Designing a minibinder for a flavodoxin reductase

The target is a family 1 flavodoxin reductase (ferredoxin-NADPH reductase) from Pseudomonadota, possibly just one domain of it.

Target sequence: MITEPDGTFITARQFPQMVRFTPSPLHDGLHLTAPDGSSSLVRFTDFTPQDAPTEVWGNHFTARVAPTVINQWLSGFFSRDVQLRWVGRS

Starting binder sequence: MIKFEDLAWMFPDEEGTLIYFAQAVDDDGKVKNIDVSISKNRTRLAFRLPNGTLVPTDDPNDVKQFLEFLKELQ

Co-folded model of the target and the binder:
């Protein structure tokens, strides 16, 4: 999922470019392809070990934050500071 | 018939099928936040139950509504 740094999520109505990314599963991570054809790879072990408070439509939970290089790459497409976050299996 | 209002994120399952976390409104006007998957050929839609199971929709209009909603975003 994609959030602002405070853990507030972004939505497709606010940022339609979100649905133009193509996520692909890897054995140990995620491959993201952006609308311009550039791509980035993040492994599950690359996410921070610290859980960050995260909120979606009033639902509160914790998630792990992707490395800065991934978040900076994403931020360029959304014209704002954003983070890729991962809740894990469940 | 379900009306889709917004998406929060999307991610692939182990087989590469995209799963969306969506906000939707049902026939009774009740708002739901639910995981939604669509088949790769875009003919089948499924919803995640509270127990984590994806269950196919019975209503073919749900597929049409979801595809029209995605198209409006692009």

Every structure and binding verdict here comes from prediction, and none has been measured.

1. Q: Do isoleucine in place of the binder's Ala8 and phenylalanine in place of its Leu70 reduce affinity for the target? A: No, they raise the predicted affinity. On the binder's first strand, Ala8 lay against target Phe9 and Trp57, and the longer isoleucine also reaches Thr11 and Val56. In the helix, Leu70 had no lasting contact, whereas phenylalanine meets target Val19. Nearby, binder Trp9 gains a backbone hydrogen bond with target Met1. Burying more nonpolar surface probably helps, though the credit cannot be divided between the substitutions. Both are carried forward in the running best.

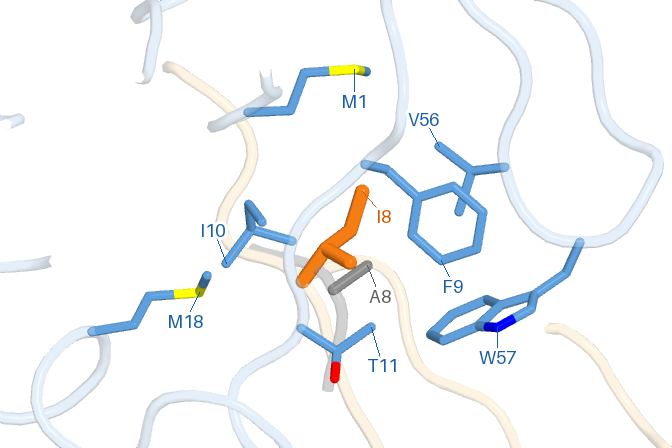
Isoleucine in place of binder Ala8 near target Phe9, Thr11, Val56 and Trp57, with the old side chain gray, the new one orange and target residues blue. Dashes in these pictures mark polar contacts in a single prediction; the text follows the consensus of the predictions, so the two can differ.

2. Q: What do leucine in place of binder Met10 and valine in place of Pro12 do to binding? A: They greatly strengthen it in the model. Both sit on the first strand. Met10 touched target Phe61; leucine keeps that contact, adds Val87 and forms a backbone hydrogen bond with target Met1, while binder Trp9 loses its own. Pro12 lay against target Pro25 and Leu30, and valine lies against Pro23, Pro25 and Trp86. Valine suits strands better than proline, and leucine is less flexible than methionine, so either may help the strand settle on this nonpolar surface. This candidate becomes the running best.

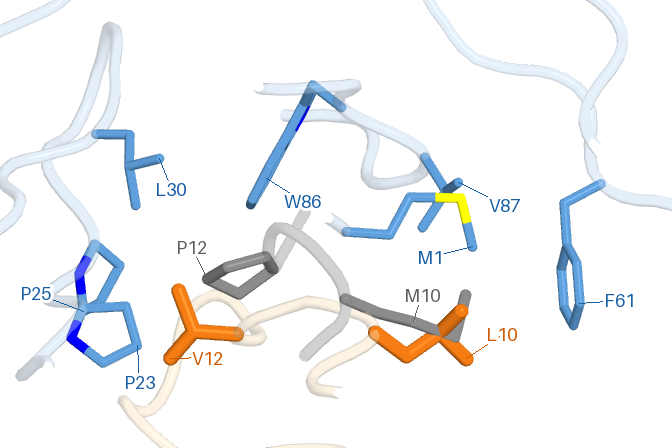
Leucine in place of binder Met10 and valine in place of Pro12, with target Met1, Pro23, Pro25, Phe61, Trp86 and Val87.

3. Q: How would you characterise the impact on the bound state of tryptophan in place of binder Glu5 and glycine in place of Asp6? A: The modelled bound state is severely destabilised. In the running best, these first-strand residues hold a target loop: Glu5 hydrogen-bonds to Arg13 through its backbone, while Asp6 bonds to Thr11 and the Arg13 backbone and rests against Trp57. The candidate yields no reliable bound structure, so its contacts are unknown. Glycine has no side chain to accept hydrogen bonds, a plausible cause, although the bulky tryptophan could also interfere. Neither is kept.

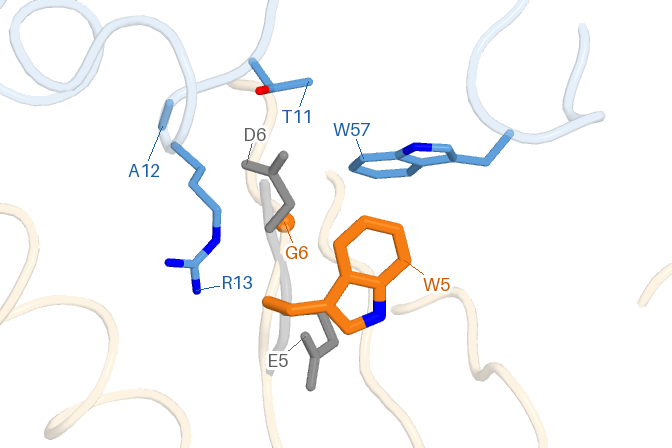
Tryptophan in place of binder Glu5 and glycine in place of Asp6, overlaid on the earlier design's pose beside target Thr11, Arg13 and Trp57.

4. Q: Is binding preserved, improved or reduced with glycine in place of binder Val12 and isoleucine in place of Leu45? A: It is predicted to be sharply reduced. Glycine gives up valine's contacts with target Pro23, Pro25 and Trp86, and neighbouring binder Phe11 leaves target Val87. Position 45, on the fourth strand, makes no sustained target contact with either residue. The emptied nonpolar patch and a floppier strand are the likelier explanation, though an effect of isoleucine on the fold cannot be excluded. The running best stands.

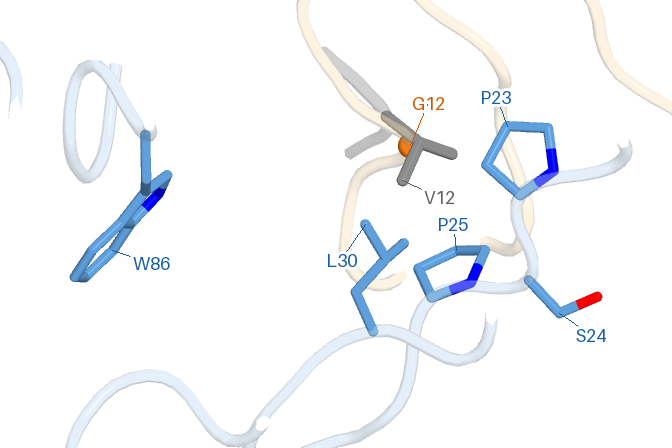
Glycine in place of binder Val12, near target Pro23, Pro25 and Trp86.

5. Q: Could you check whether leucine in place of binder Tyr20 and lysine in place of Ala22 give the target a stronger partner than the running best? A: No, a much weaker one is predicted. On the second strand, Tyr20 rests on target Val19 and Ala22 only grazes Trp57. The altered binder cannot be placed on the target with confidence. Leucine may fail to replace the broad aromatic ring, or the long, charged lysine may not fit where alanine did. Both are discarded.

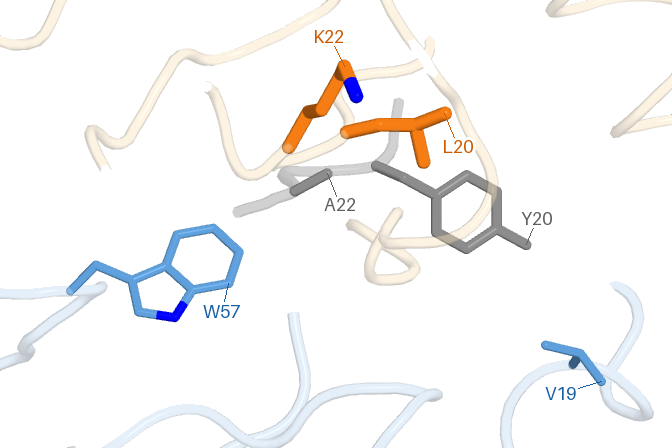
Leucine in place of binder Tyr20 and lysine in place of Ala22, near target Val19 and Trp57.

6. Q: Do glutamine in place of binder Phe21 and alanine in place of Arg48 reduce affinity? A: Yes, the computed affinity falls steeply. From the second strand, Phe21 covers target Val56, Trp57, Asn59 and Phe61, of which glutamine retains only Trp57. Arg48, on the fourth strand, leans on target Phe61, and alanine no longer reaches it. Both substitutions thus uncover the same aromatic residue, and a polar amide is probably a poor match for this largely hydrophobic patch. The running best is unchanged.

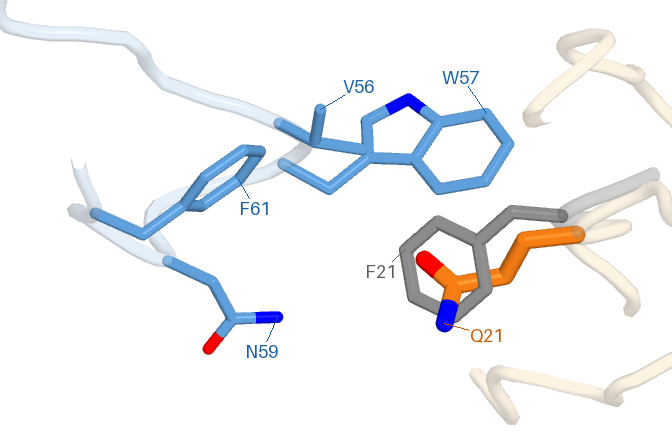
Glutamine in place of binder Phe21, with target Val56, Trp57, Asn59 and Phe61.

7. Q: What does tryptophan in place of both binder Leu7 and Phe11 do to binding? A: It is expected to weaken binding greatly. At position 7, tryptophan keeps leucine's backbone hydrogen bond and packing with target Ala12, and adds Val19. At position 11, it retains target Trp86 but trades Val87 for Leu30, Phe44 and Phe47. Between them, binder Leu10 loses target Phe61 and Val87. The large rings may find new partners at the cost of unseating the first strand, so added contacts need not mean a better fit. Neither is retained.

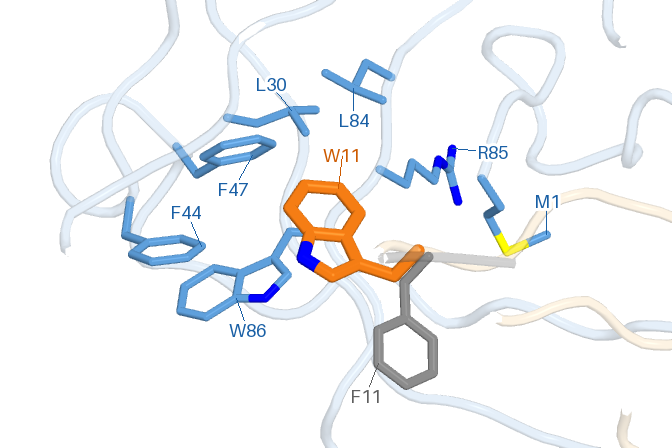
Tryptophan in place of binder Phe11, among target Leu30, Phe44, Phe47 and Trp86.

8. Q: How is the bound state affected by leucine in place of binder Phe11 and tyrosine in place of Gly16? A: It is strongly destabilised in the prediction. Phe11 had nestled against target Trp86 and Val87, while Gly16, on the second strand, merely brushed Pro25. No trustworthy binding geometry emerges for this candidate. Leucine may fill the ring's space poorly, and tyrosine may crowd a spot suited to glycine, but these possibilities cannot be separated. The running best stays.

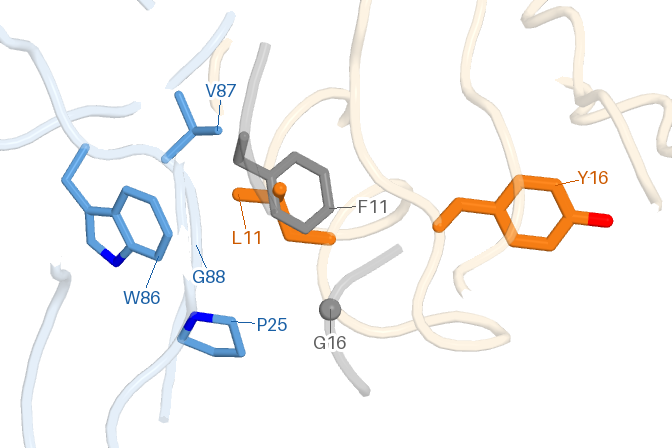
Leucine in place of binder Phe11 and tyrosine in place of Gly16, superimposed on the earlier design's pose near target Pro25, Trp86 and Val87.

9. Q: Is binding preserved, improved or reduced following phenylalanine in place of binder Glu14 and methionine in place of Arg48? A: Heavily reduced, according to the model. Glu14, in a loop, skims target Pro25 and Arg89, and phenylalanine skims only Pro25. Methionine loses arginine's packing on target Phe61 and just brushes Asn59. Binder Phe11 and Val12 also leave target Trp86, and Phe21 leaves Phe61. The new hydrophobic side chains find little to bury, and removing the acid may forfeit an attraction to Arg89. Both are dropped.

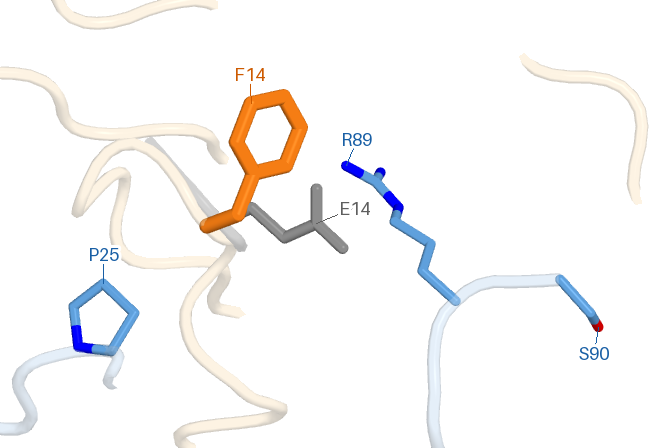
Phenylalanine in place of binder Glu14, near target Pro25 and Arg89.

10. Q: Would valine in place of binder Leu7 and leucine in place of Phe69 give the target a stronger partner? A: No, the modelled partner is far weaker. Valine preserves the backbone hydrogen bond with target Ala12 but no longer packs against it. In the helix, leucine settles on target Arg13, which Phe69 hardly reached. Further along the first strand, binder Leu10 loses its backbone bond with target Met1 and its contact with Phe61. These conservative changes seem to shift the strand, though which is responsible is unclear. The running best holds.

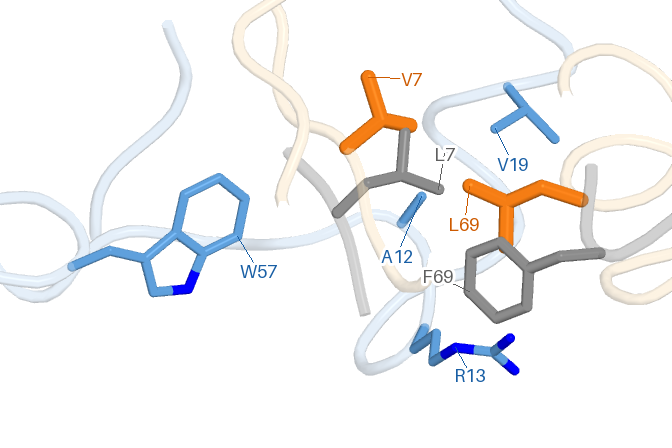
Valine in place of binder Leu7 and leucine in place of Phe69, with target Ala12, Arg13 and Val19.

11. Q: Do glutamine in place of binder Leu7 and phenylalanine in place of Leu10 reduce affinity? A: Yes, predicted affinity drops a long way. Each leucine combines a backbone hydrogen bond with nonpolar packing: Leu7 at target Ala12, and Leu10 through its bond to Met1 and its contacts with Phe61 and Val87. With both replaced, the binder's placement is uncertain. Glutamine may be too polar for its site, or phenylalanine too bulky for its own. Neither goes forward.

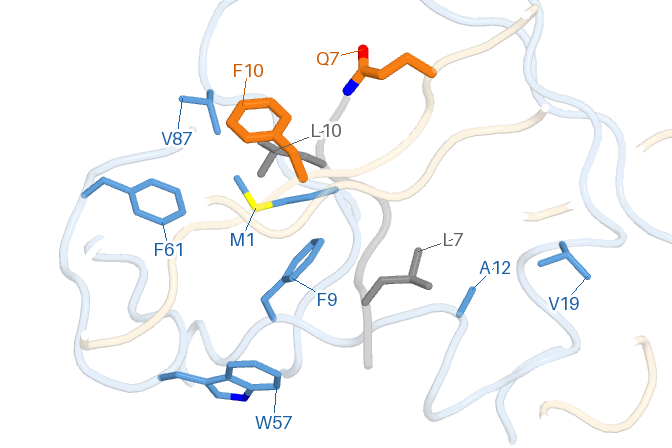
Glutamine in place of binder Leu7 and phenylalanine in place of Leu10, with target Met1, Ala12, Phe61 and Val87.

12. Q: What do glutamine in place of binder Leu7 and phenylalanine in place of Arg48 do to binding? A: They weaken computed binding drastically. Again no dependable complex emerges to show what becomes of Leu7's hold on target Ala12 or Arg48's on Phe61. Glutamine is shared with the previous candidate, suggesting that a polar side chain is unwelcome at position 7. It is never tested alone, however, and every replacement of Arg48 has also accompanied a large loss. The running best remains.

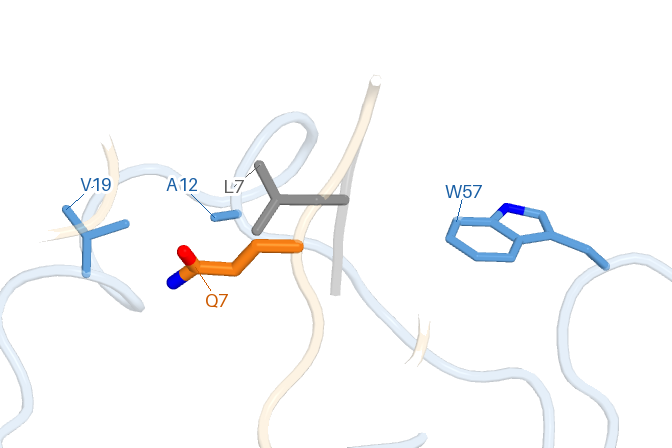
Glutamine in place of binder Leu7, near target Ala12, Val19 and Trp57.

13. Q: How would you describe the bound state with alanine in place of both binder Ile8 and Phe21? A: It is predicted to be much less stable. In the running best, Ile8 touches target Met1, Thr11 and Val56, whereas alanine touches only Phe9. At position 21, alanine keeps target Trp57 but gives up Val56, Asn59 and Phe61. Binder Leu10 also comes away from target Phe61 and Val87. Methyl groups are probably too small to fill the space around Val56. Both substitutions are set aside.

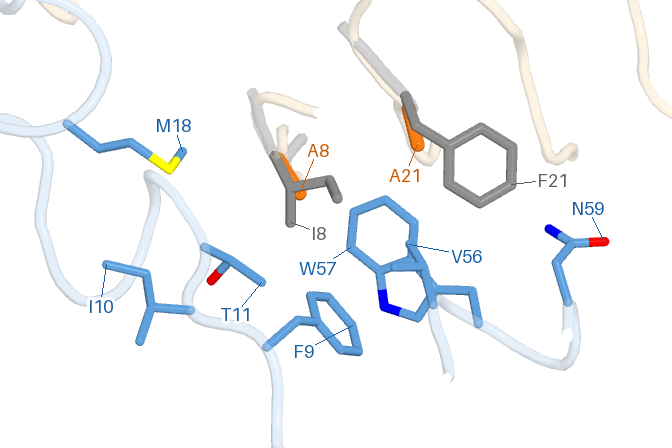
Alanine in place of binder Ile8 and Phe21, with target Phe9, Thr11, Val56, Trp57 and Asn59.

14. Q: Is binding preserved, improved or reduced with isoleucine in place of binder Leu18 and leucine in place of Phe21? A: Improved, in the prediction. On the second strand, isoleucine touches target Pro23 just as Leu18 did. Leucine at position 21 keeps target Val56, Trp57 and Phe61 but loses Asn59, and binder Ile8 leaves target Met1 and Val56. These contacts do not explain the gain, though isoleucine's preference for strands might contribute. Set beside glutamine and alanine, leucine suggests that position 21 needs hydrophobic bulk but can do without a ring. This candidate becomes the running best.

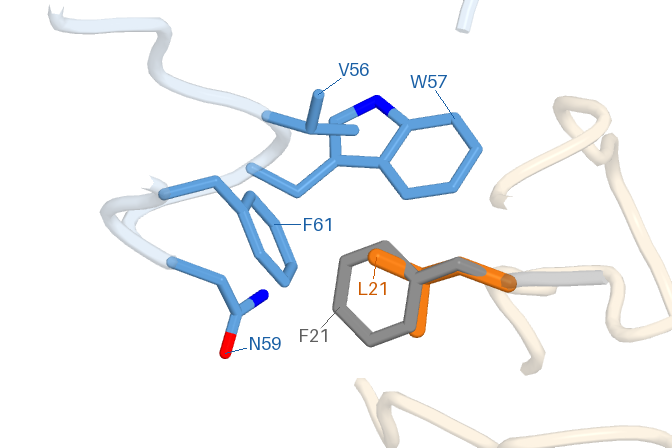
Leucine in place of binder Phe21, with target Val56, Trp57, Asn59 and Phe61.

15. Q: Could you check whether serine in place of binder Asp6 and arginine in place of Asn33 make a stronger partner than the running best? A: No, a far weaker one is expected. Serine still touches target Trp57 but loses aspartate's hydrogen bonds to Thr11 and the Arg13 backbone. On the third strand, Asn33 had bonded to target Asn59; arginine instead packs against Trp57 and bonds to its backbone. Binder Phe11 and Val12 also leave target Trp86. Together with the glycine candidate, this suggests that aspartate's carboxylate matters, although arginine may share the blame. Neither is kept.

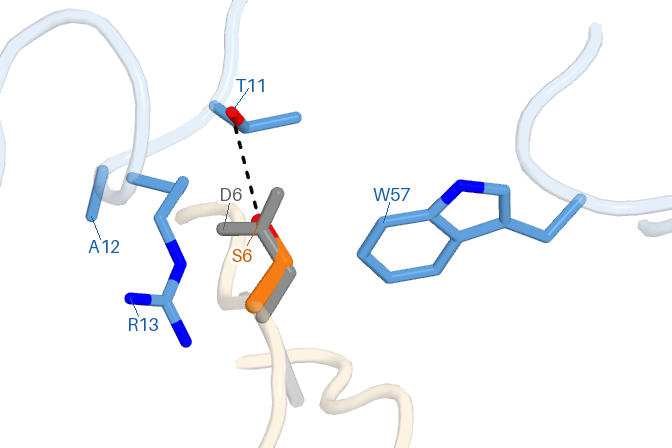
Serine in place of binder Asp6, beside target Thr11, Ala12, Arg13 and Trp57.

16. Q: Does isoleucine in place of both binder Leu10 and Tyr20 reduce affinity? A: Yes, the model points to a large reduction. Leu10 had bonded to target Met1 through its backbone and packed against Phe61 and Val87, while Tyr20 covered Val19. The candidate has no convincing bound arrangement. Isoleucine branches nearer the backbone than leucine, which may spoil the fit at position 10, and position 20 again loses its ring. Either could be the cause, and the running best is retained.

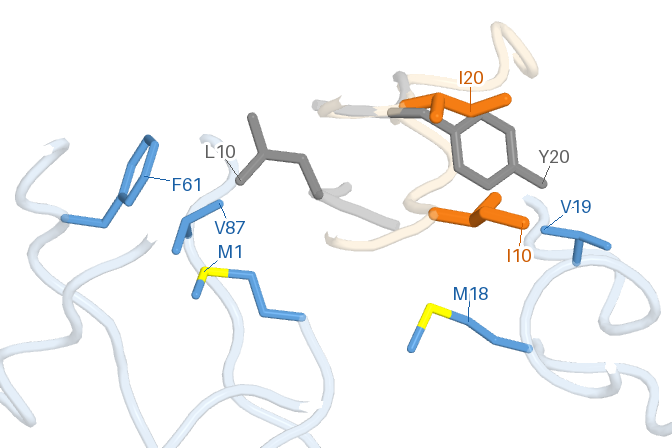
Isoleucine in place of binder Leu10 and Tyr20, laid over the earlier design's pose near target Met1, Val19, Phe61 and Val87.

The best design overall is candidate 14, carrying Ile8, Leu10, Val12, Ile18, Leu21 and Phe70. Its interface is modelled with confidence, and it is predicted to bind far better than the starting design.

Final binder sequence: MIKFEDLIWLFVDEEGTIIYLAQAVDDDGKVKNIDVSISKNRTRLAFRLPNGTLVPTDDPNDVKQFLEFFKELQ

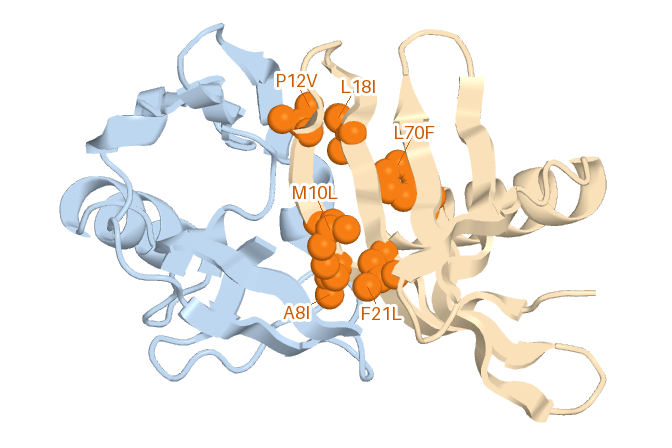
The whole final complex, with the target pale blue, the binder pale orange and side chains that differ from the start as orange spheres.

The predictions favor a binder whose first strand carries much of the interface, with backbone hydrogen bonds from Leu7 to target Ala12 and from Leu10 to target Met1. At one end they favor Asp6, bonding to target Thr11 and the Arg13 backbone. Along the strand they favor well-fitted hydrophobic side chains: leucine at 7 and 10, isoleucine at 8, phenylalanine at 11 against target Trp86 and Val87, and valine at 12 against Pro23 and Trp86. Binder Trp9, never varied, packs among target Ile2, Met18, Pro23, Leu32 and Leu84.

Beyond that strand, the favored binder sets Ile18 against target Pro23, Leu21 against Val56, Trp57 and Phe61, and the rings of Tyr20 and Phe70 against Val19. It keeps Asn33 bonded to target Asn59 and Arg48 over Phe61. The predictions argue against losing the aspartate at 6, putting polar residues at 7 or 21, shrinking 8, 12 or 21 to alanine or glycine, and adding bulkier rings at 7, 10 or 11. Because substitutions always came in pairs, each preference at a single position remains an inference.